Designing a nanobody against a MerR family regulator

The target is a MerR family transcriptional regulator (duplicated domains) from Eubacteriales, possibly only one domain of it: MKSYRPIELAKMFNLHSNTIRFYESIGYISKASRKPNGYREFTDKHILQLTICRHILGYRYTNRHIRDTGKLIIICSAESKLIEGKQYAQDYIKIIQNEIEIAEKTAQLLHKWAELKRDTDNSDSIEKFYTRNEVACLLGVTSEAVRNWERNDLIKSDKRGYRNAVLFNNIDLDRIRIIYMLRQTGYSMSAIHRCLMVYDKGQTELVVAALNKTDERELLSVGDCWLSELKKLESAAEEIPLIFDKLKES

The starting nanobody, numbered sequentially along its chain: QVQLQESGGGLVQAGGSLRLSCTVSGRLGDPSALGWFRQAAGKGREFVAAMNRFGILTYHTDSVKGRFTISKDSAKNTMYLQMNSLKPEDTAVYYCAHFGGLKLAFRPEKVENWGQGTQVTVSS

Folding the sequences together gives this model.
């Protein structure tokens, strides 16, 4: 069985040796054996575990569900919980694909905003309503996150349903998708509030300035960058179940 | 920008061996994969073998399994294709290819960067 030193793995993965030791120390890869001379001995199993780490870590604009599931996969790999880990990896792909769908819809909406179109033409003659819980489910967030946006005056609906529950229509949902995107890409609640106030006053040319950006292309770039990062993550995630199959063989 | 440079092609008798090299310059993104395609005269480019950027997940088309082995030397940023037991039907221009991920490696339209190609000719 071939063994490797930290520097050899570092070269293989284009990482610093300290990163390898750090991953070992926090349980992202399994502990290496030590020889009497004190050398760490990493094996092909550790290479597979490191590959999983590199496929999950370092992507921008991920939601908490993606990050939490990714950590579970890494821990399962390091602890040899291979059946569980492969299942989490398959779930991970589905979670990412759902986020890509949200990002695609949001990017389409941003392009409509850039063309200064405010019509309701993309709605059919059938109006649909969503409860807060349904909105939260669509976005992969808690209902409390949506309530927090309401409390911060980012979204307001006057529609009510059973037992006076708040209802959102398609226009509200589009606005909520934009709020979600801006939160995922790092904008503060106050910046989002300024942006939405300007938009509500019909001053769409000032939306970019309210986000402290120089022009509209920067806002469109935020949406496209989010989608691009998610598609890279999906491609990496699709390899992870195959890595678990190789771990099972070792 | 990623650039790919093939070498190691040539003329060989049936049953012989060759090793192709692909030197990678520039930084591969995450995710990425590397692979080999080949193109016989008058035909399209066909998949031969691929590996993930780390060289640990590998795939070979059925017609070359057991005869061809894809590998990587990370110290030299070089991918290899070891070709043993060569047959006349292996005659083609062999191309090194770079992809955005291993799942995409089977589709030539998904290649992000191609090498220039190297001729392999197997005589009977």
């Amino acid at each position: 069985m071939k063994s490797y030193r930290p520097i050899e793995l570092a070269k293989m993965f284009n990482l610093h040796s300290n990163t390898i030791r750090f991953y070992e120390s926090i349980g992202y890869i399994s502990k290496a054996s030590r020889k009497p001379n004190g050398y760490r001995e990493f094996t092909d199993k550790h290479i597979l575990q490191l590959t999983i780490c590199r496929h999950i870590l370092g992507y921008r604009y991920t939601n908490r569900h993606i990050r939490d599931t990714g950590k579970l996969i890494i821990i399962c790999s390091a602890e040899s919980k291979l059946i569980e880990g492969k299942q989490y990896a398959q779930d991970y792909i589905k979670i990412i694909q759902n986020e890509i769908e949200i990002a695609e819809k949001t990017a389409q909406l941003l392009h409509k905003w850039a063309e200064l179109k405010r019509d309701t033409d993309n709605s059919d003659s059938i109006e649909k309503f969503y409860t807060r819980n349904e909105v939260a489910c669509l976005l992969g967030v808690t209902s409390e996150a949506v309530r927090n946006w309401e409390r911060n005056d980012l979204i307001k609906s006057d529609k009510r349903g059973y037992r006076n529950a708040v209802l959102f229509n398609n226009i509200d949902l589009d606005r909520i998708r934009i709020i979600y995107m801006l939160r995922q890409t790092g904008y503060s609640m106050s910046a989002i509030h300024r942006c939405l106030m300007v938009y509500d006053k019909g001053q769409t040319e000032l939306v970019v300035a309210a986000l402290n950006k120089t022009d509209e292309r920067e806002l469109l770039s935020v949406g496209d960058c989010w989608l691009s990062e998610l598609k890279k993550l999906e491609s990496a995630a699709e390899e992870i179940p195959l890595i678990f199959d190789k771990l099972k063989e070792s | 920008q990623v650039q790919l440079q093939e070498s190691g092609g040539g003329l060989v008798q049936a049953g012989g061996s060759l090793r192709l090299s692909c030197t990678v310059s520039g930084r591969l993104g995450d995710p990425s994969a590397l692979g080999w395609f080949r193109q016989a005269a008058g035909k399209g480019r066909e998949f031969v073998a691929a590996m993930n950027r780390f060289g640990i997940l590998t795939y070979h088309t059925d017609s070359v399994k057991g005869r061809f082995t894809i590998s990587k030397d990370s110290a030299k940023n070089t991918m290899y294709l070891q070709m043993n037991s060569l047959k006349p039907e292996d005659t083609a221009v062999y191309y090194c290819a770079h992809f955005g991920g291993l799942k995409l490696a089977f589709r030539p339209e998904k290649v992000e960067n191609w090498g220039q190609g190297t001729q392999v000719t197997v005589s009977s």

Every structure here, and every verdict on whether binding improves, weakens or holds, is computed rather than measured.

Q: What does G29D, in the binder's CDR1, do?

A: The variant scores about level with the starting design, which remains the incumbent, the best design so far. Neither glycine nor aspartate makes steady contact with the target.

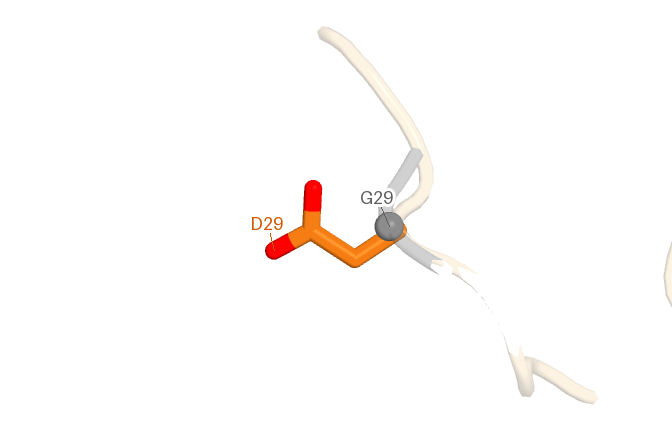
G29D, with no target residue near enough to draw; close-ups show old side chains in gray, new ones in orange and target residues in blue. These views use one predicted model apiece and draw its polar contacts as dashes; the discussion ignores those that don't recur across predictions.

Q: How about Y59M+L102R, in CDR2 and CDR3?

A: It scores below the incumbent and has no reliable pose. The binder's Y59 only grazed target L242, while L102 rested against target E239 and hydrogen-bonded to it through its backbone. Arginine might seem to suit a glutamate, but this pair brings no benefit.

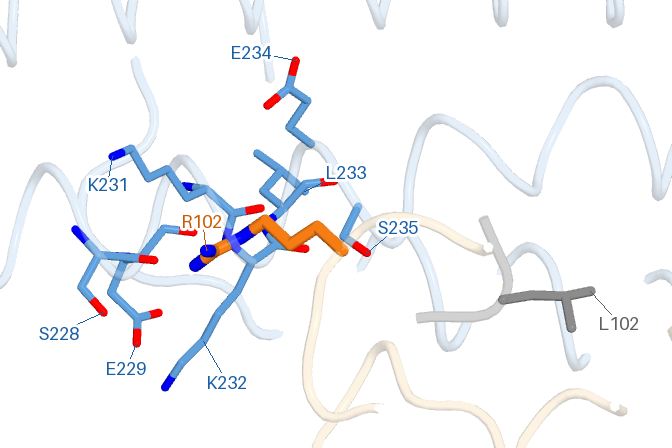
L102R, overlaid on the earlier pose, near target K231, K232, E234 and S235.

Q: What follows from G100S+K103G, both in CDR3?

A: This variant scores below the incumbent, its placement uncertain. G100's backbone hydrogen-bonded to target S235, and K103 formed a salt bridge with target E238. Glycine cannot supply that charge, though the added serine could also be responsible.

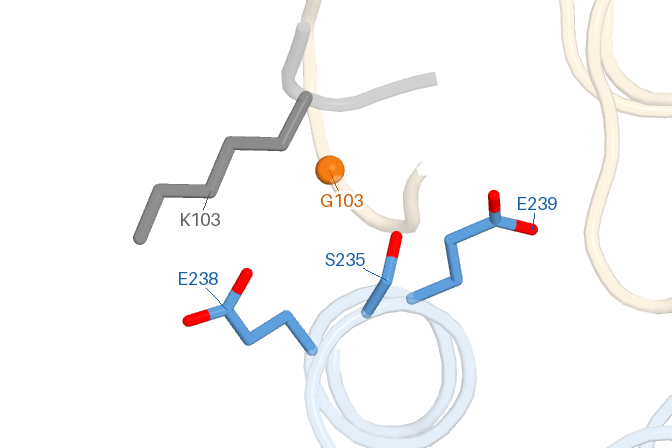
K103G, overlaid on the earlier pose, with target S235, E238 and E239.

Q: And I56V, in CDR2?

A: It scores above the incumbent and replaces it. Isoleucine lay against target I47 and L48; valine, one carbon smaller, meets L48 and T51. The binder's N52 also gains a hydrogen bond to target E239, suggesting that the trim lets the loop settle better.

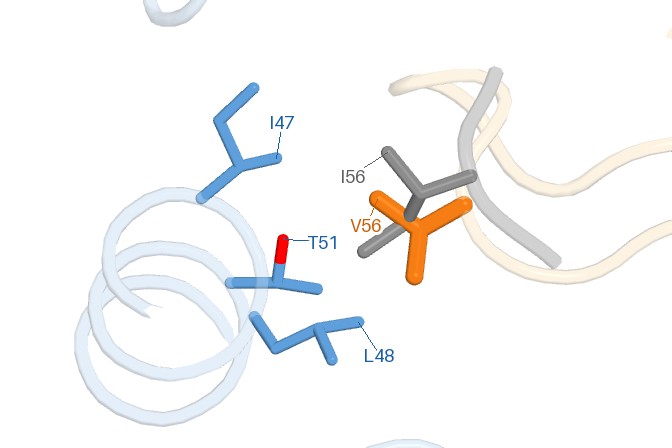
I56V with target I47, L48 and T51.

Q: How does P31Q+K103W fare?

A: It scores far below the incumbent, with no dependable pose. CDR1's P31 nestled against target K232, S235 and A236. Glutamine lacks its compact ring, and tryptophan cannot pair charges with target E238, so either swap could be costly.

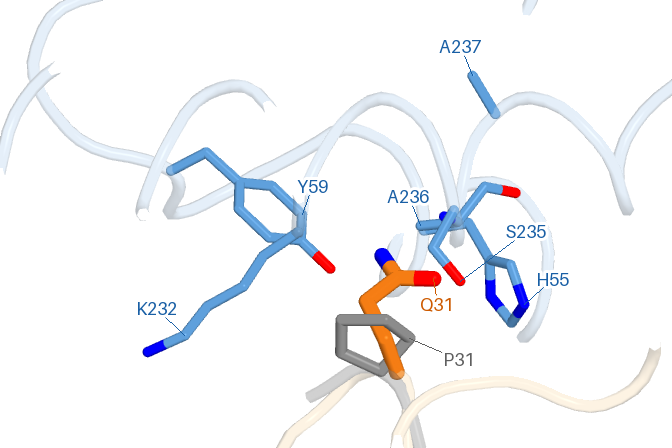
P31Q, overlaid on the earlier pose, near target K232, S235 and A236.

Q: What about F54N+V56G, both in CDR2?

A: The pair scores far below the incumbent and cannot be placed reliably. F54 lay against target F13, R54 and H55, and V56 against L48 and T51. Together the swaps strip away much of the loop's nonpolar surface, a likely cause.

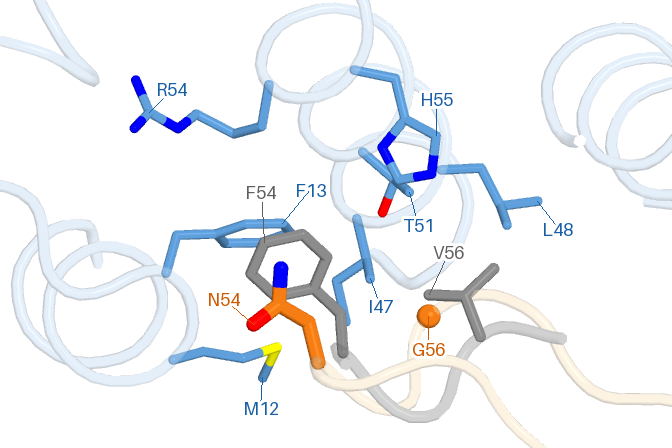
F54N+V56G with target F13, L48, T51, R54 and H55.

Q: Where does L57Y+K103Y land?

A: It scores far below the incumbent, without a settled pose. CDR2's L57 fitted among target E239, L242, I243 and K246. Tyrosine may be too bulky there, but the salt bridge to target E238 is removed as well.

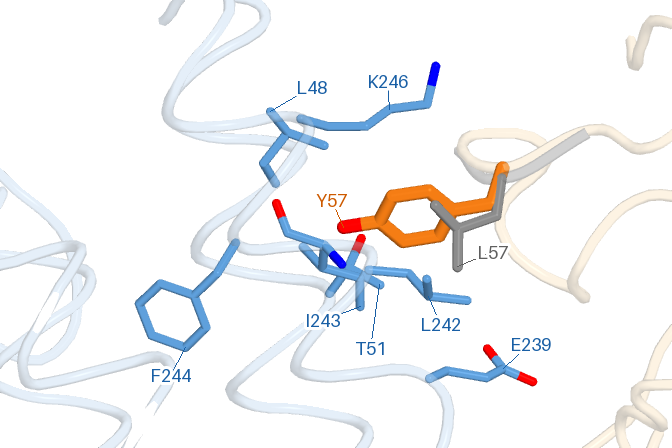
L57Y, overlaid on the earlier pose, near target E239, L242, I243 and K246.

Q: What happens with Y59W+K103Y?

A: The variant scores below the incumbent. The binder's W59 skims target L242 just as tyrosine did, while Y103 loses lysine's packing and salt bridge with target E238. That loss is the likelier explanation.

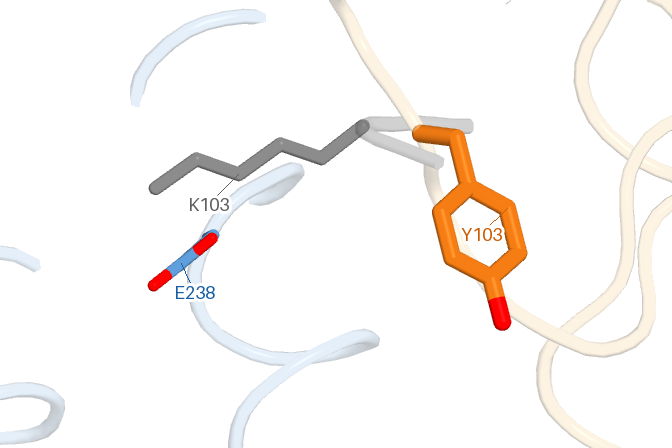
K103Y with target E238.

Q: How does F54Y+G101A compare?

A: It scores above the incumbent, and both swaps carry forward. Y54 keeps an aromatic ring against target F13, R54 and H55 and also reaches T51. CDR3's A101 only brushes target S235, where glycine brushed S235 and E239. A potentially repulsive approach between binder R53 and target R54 also disappears. Neither swap can be credited separately.

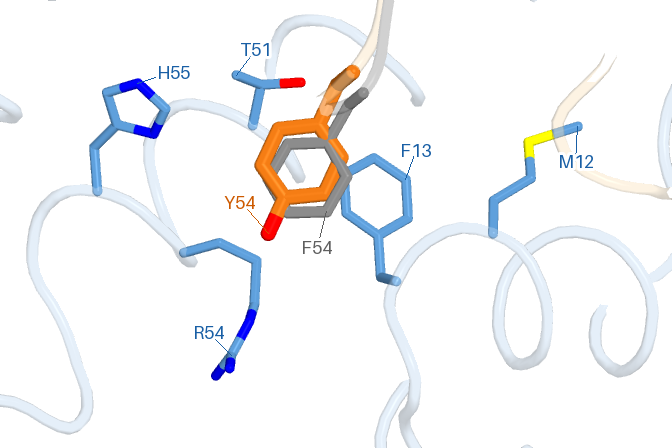
F54Y with target F13, T51, R54 and H55.

Q: What comes of N52A+K103G?

A: This pair scores far below the incumbent and yields no trustworthy pose. Alanine cannot make N52's hydrogen bond to target E239, nor glycine K103's salt bridge to E238. Releasing both neighboring glutamates plausibly explains the drop.

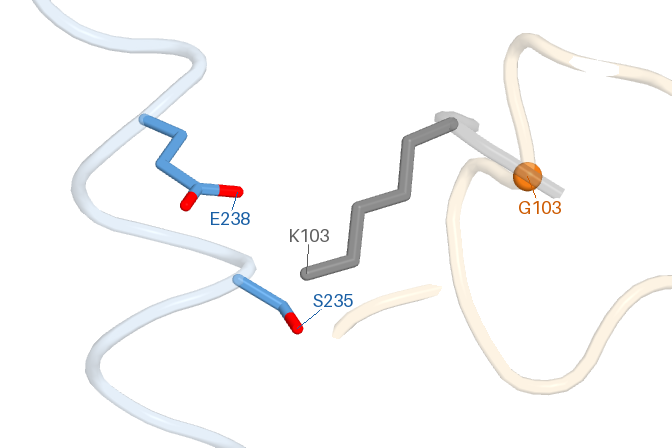
K103G, overlaid on the earlier pose, with target S235 and E238.

Q: And D30N+N52K+L57Y?

A: It scores far below the incumbent, with its position unresolved. CDR1's D30 had only glancing contact with target R54, Y59 and K232. The other swaps put larger side chains where N52 bonded to target E239 and L57 met E239, L242 and I243, so crowding is one possible cause.

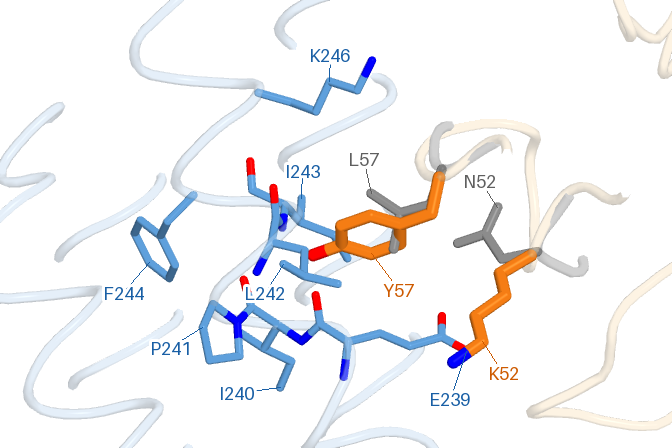
L57Y+N52K, overlaid on the earlier pose, near target E239, L242 and I243.

Q: What does Y54L do?

A: It scores far below the incumbent. Leucine still reaches target F13 but loses T51, R54 and H55. Because this is a lone swap, it suggests that being hydrophobic is not enough here: the site seems to need a broad, flat ring.

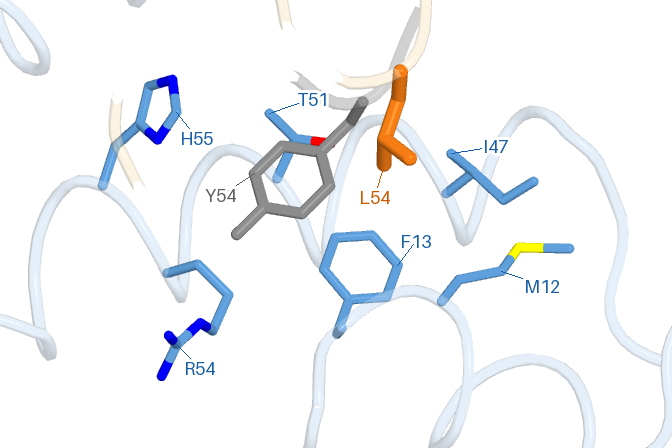
Y54L with target F13, T51, R54 and H55.

Q: How does V56T+L57K+A101Y turn out?

A: The trio scores far below the incumbent, and no clear pose emerges. Threonine brings a hydroxyl to valine's place beside target L48 and T51, lysine brings charge toward L242 and I243, and tyrosine adds bulk near S235. Any of these could disturb the fit.

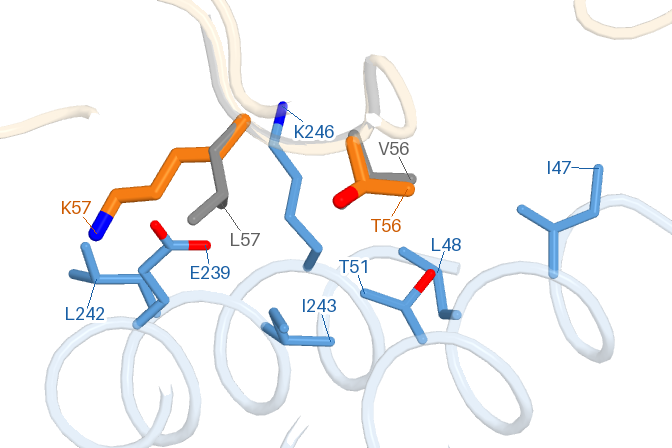
L57K+V56T, overlaid on the earlier pose, near target L48, T51, L242 and I243.

Q: What about D30N+V111A?

A: It scores above the incumbent and takes over. Where D30 made only light contact, N30 hydrogen-bonds to the backbone of target R54 and makes a backbone hydrogen bond with target Y59. Asparagine can donate hydrogen bonds, which may help. CDR3 position 111 has no steady contact before or after, though an indirect effect is possible. Binder L102 gains packing on target E239, while Y54 leaves target T51.

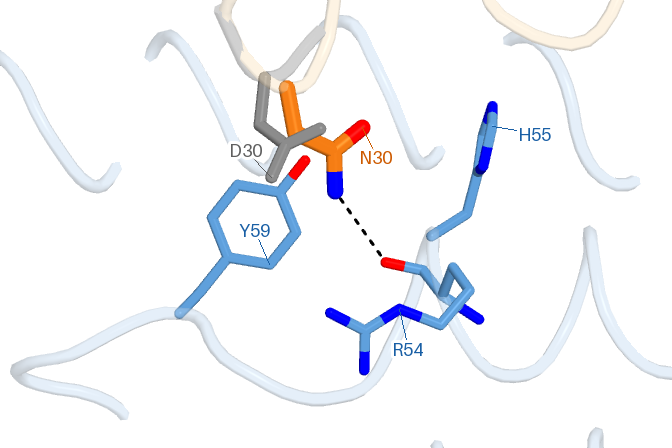
D30N with target R54, H55 and Y59.

Q: Where does G29D+P31G+L104D stand?

A: This variant scores above the incumbent, and all three swaps are kept. D29 now forms a salt bridge with target K232. G31 only skims target S235, A236 and E239, giving up proline's packing, and CDR3 position 104 still has no steady contact. Binder N52 and K103 gain packing on target E239 and E238 respectively, while N30 loses its bond to target Y59. Since G29D alone made little difference earlier, glycine's flexibility may be what lets it reach the lysine.

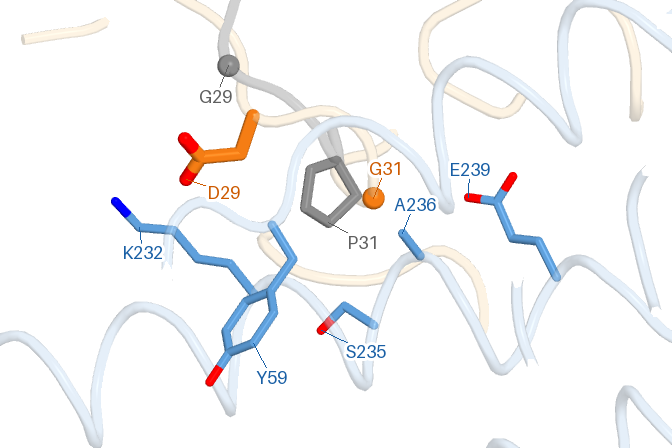
P31G+G29D with target K232, S235, A236 and E239.

Q: What results from S32H+N52K+Y54V?

A: It scores far below the incumbent and sits in a different pose. K52 replaces asparagine's hydrogen bond with a salt bridge to target E239, but V54 loses the ring's contacts with target F13, R54 and H55. CDR1's H32 gives up serine's faint touch on E239. The new charge pair apparently cannot offset the losses.

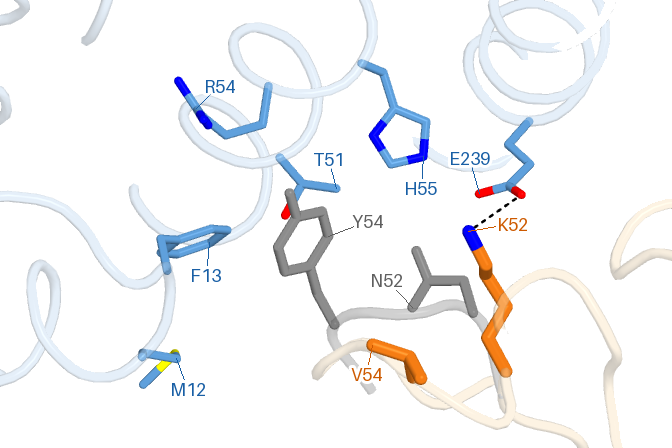
N52K+Y54V with target F13, R54, H55 and E239.

Q: And D29Y+R53Y+D104Y?

A: It scores about even with the incumbent, which stays. Y29 trades the salt bridge for packing against target K232 and S235, and binder positions 53 and 104 remain without steady contact. N30 gains packing on target H55 and a hydrogen bond to target Y59. The charge at position 29 therefore seems replaceable.

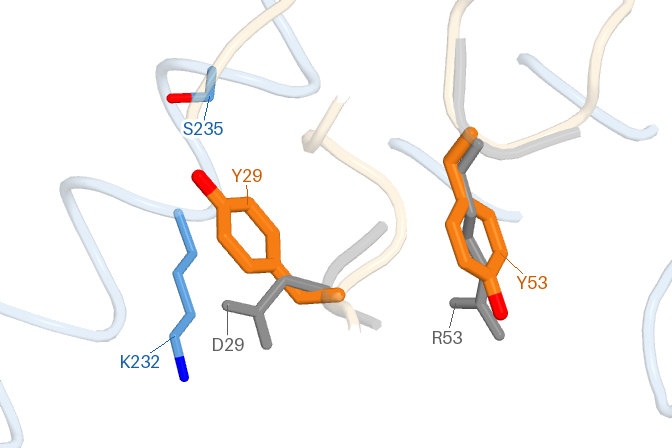
D29Y+R53Y with target K232 and S235.

The best design carries G29D+D30N+P31G+F54Y+I56V+G101A+L104D+V111A and scores far above the start, with a confidently predicted interface: QVQLQESGGGLVQAGGSLRLSCTVSGRLDNGSALGWFRQAAGKGREFVAAMNRYGVLTYHTDSVKGRFTISKDSAKNTMYLQMNSLKPEDTAVYYCAHFGALKDAFRPEKAENWGQGTQVTVSS

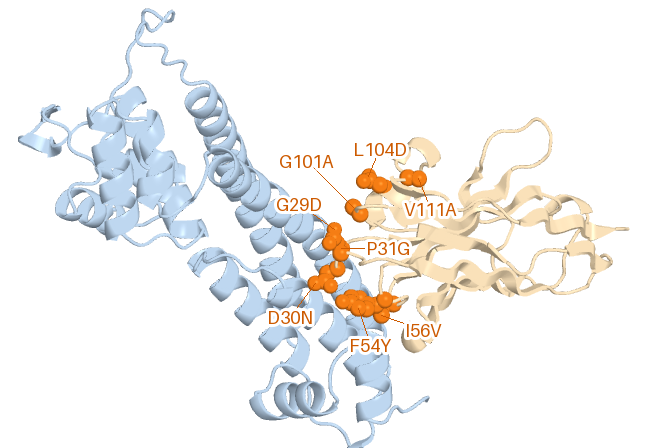
The final complex, with the target pale blue, the binder pale orange and side chains that differ from the start as orange spheres.

On this helical surface, the predictions favor an aromatic ring at binder position 54, against target F13, R54 and H55. Beside it they favor compact nonpolar side chains: valine at 56 for target L48, and leucine at 57 for L242 and I243.

They also favor keeping binder N52 hydrogen-bonded to target E239 and K103 paired with target E238. Every variant replacing either scores lower, though always alongside other swaps. Binder G100, A101 and L102 complete this patch against target S235 and E239. In CDR1, the preferred combination has N30 bonded to the backbone of target R54, glycine at 31, and aspartate or tyrosine at 29 against target K232.

The clearest thing to avoid is losing the ring at 54. On less direct evidence, the predictions also disfavor glycine or threonine at 56, bulk or charge at 57, and giving up either glutamate's partner.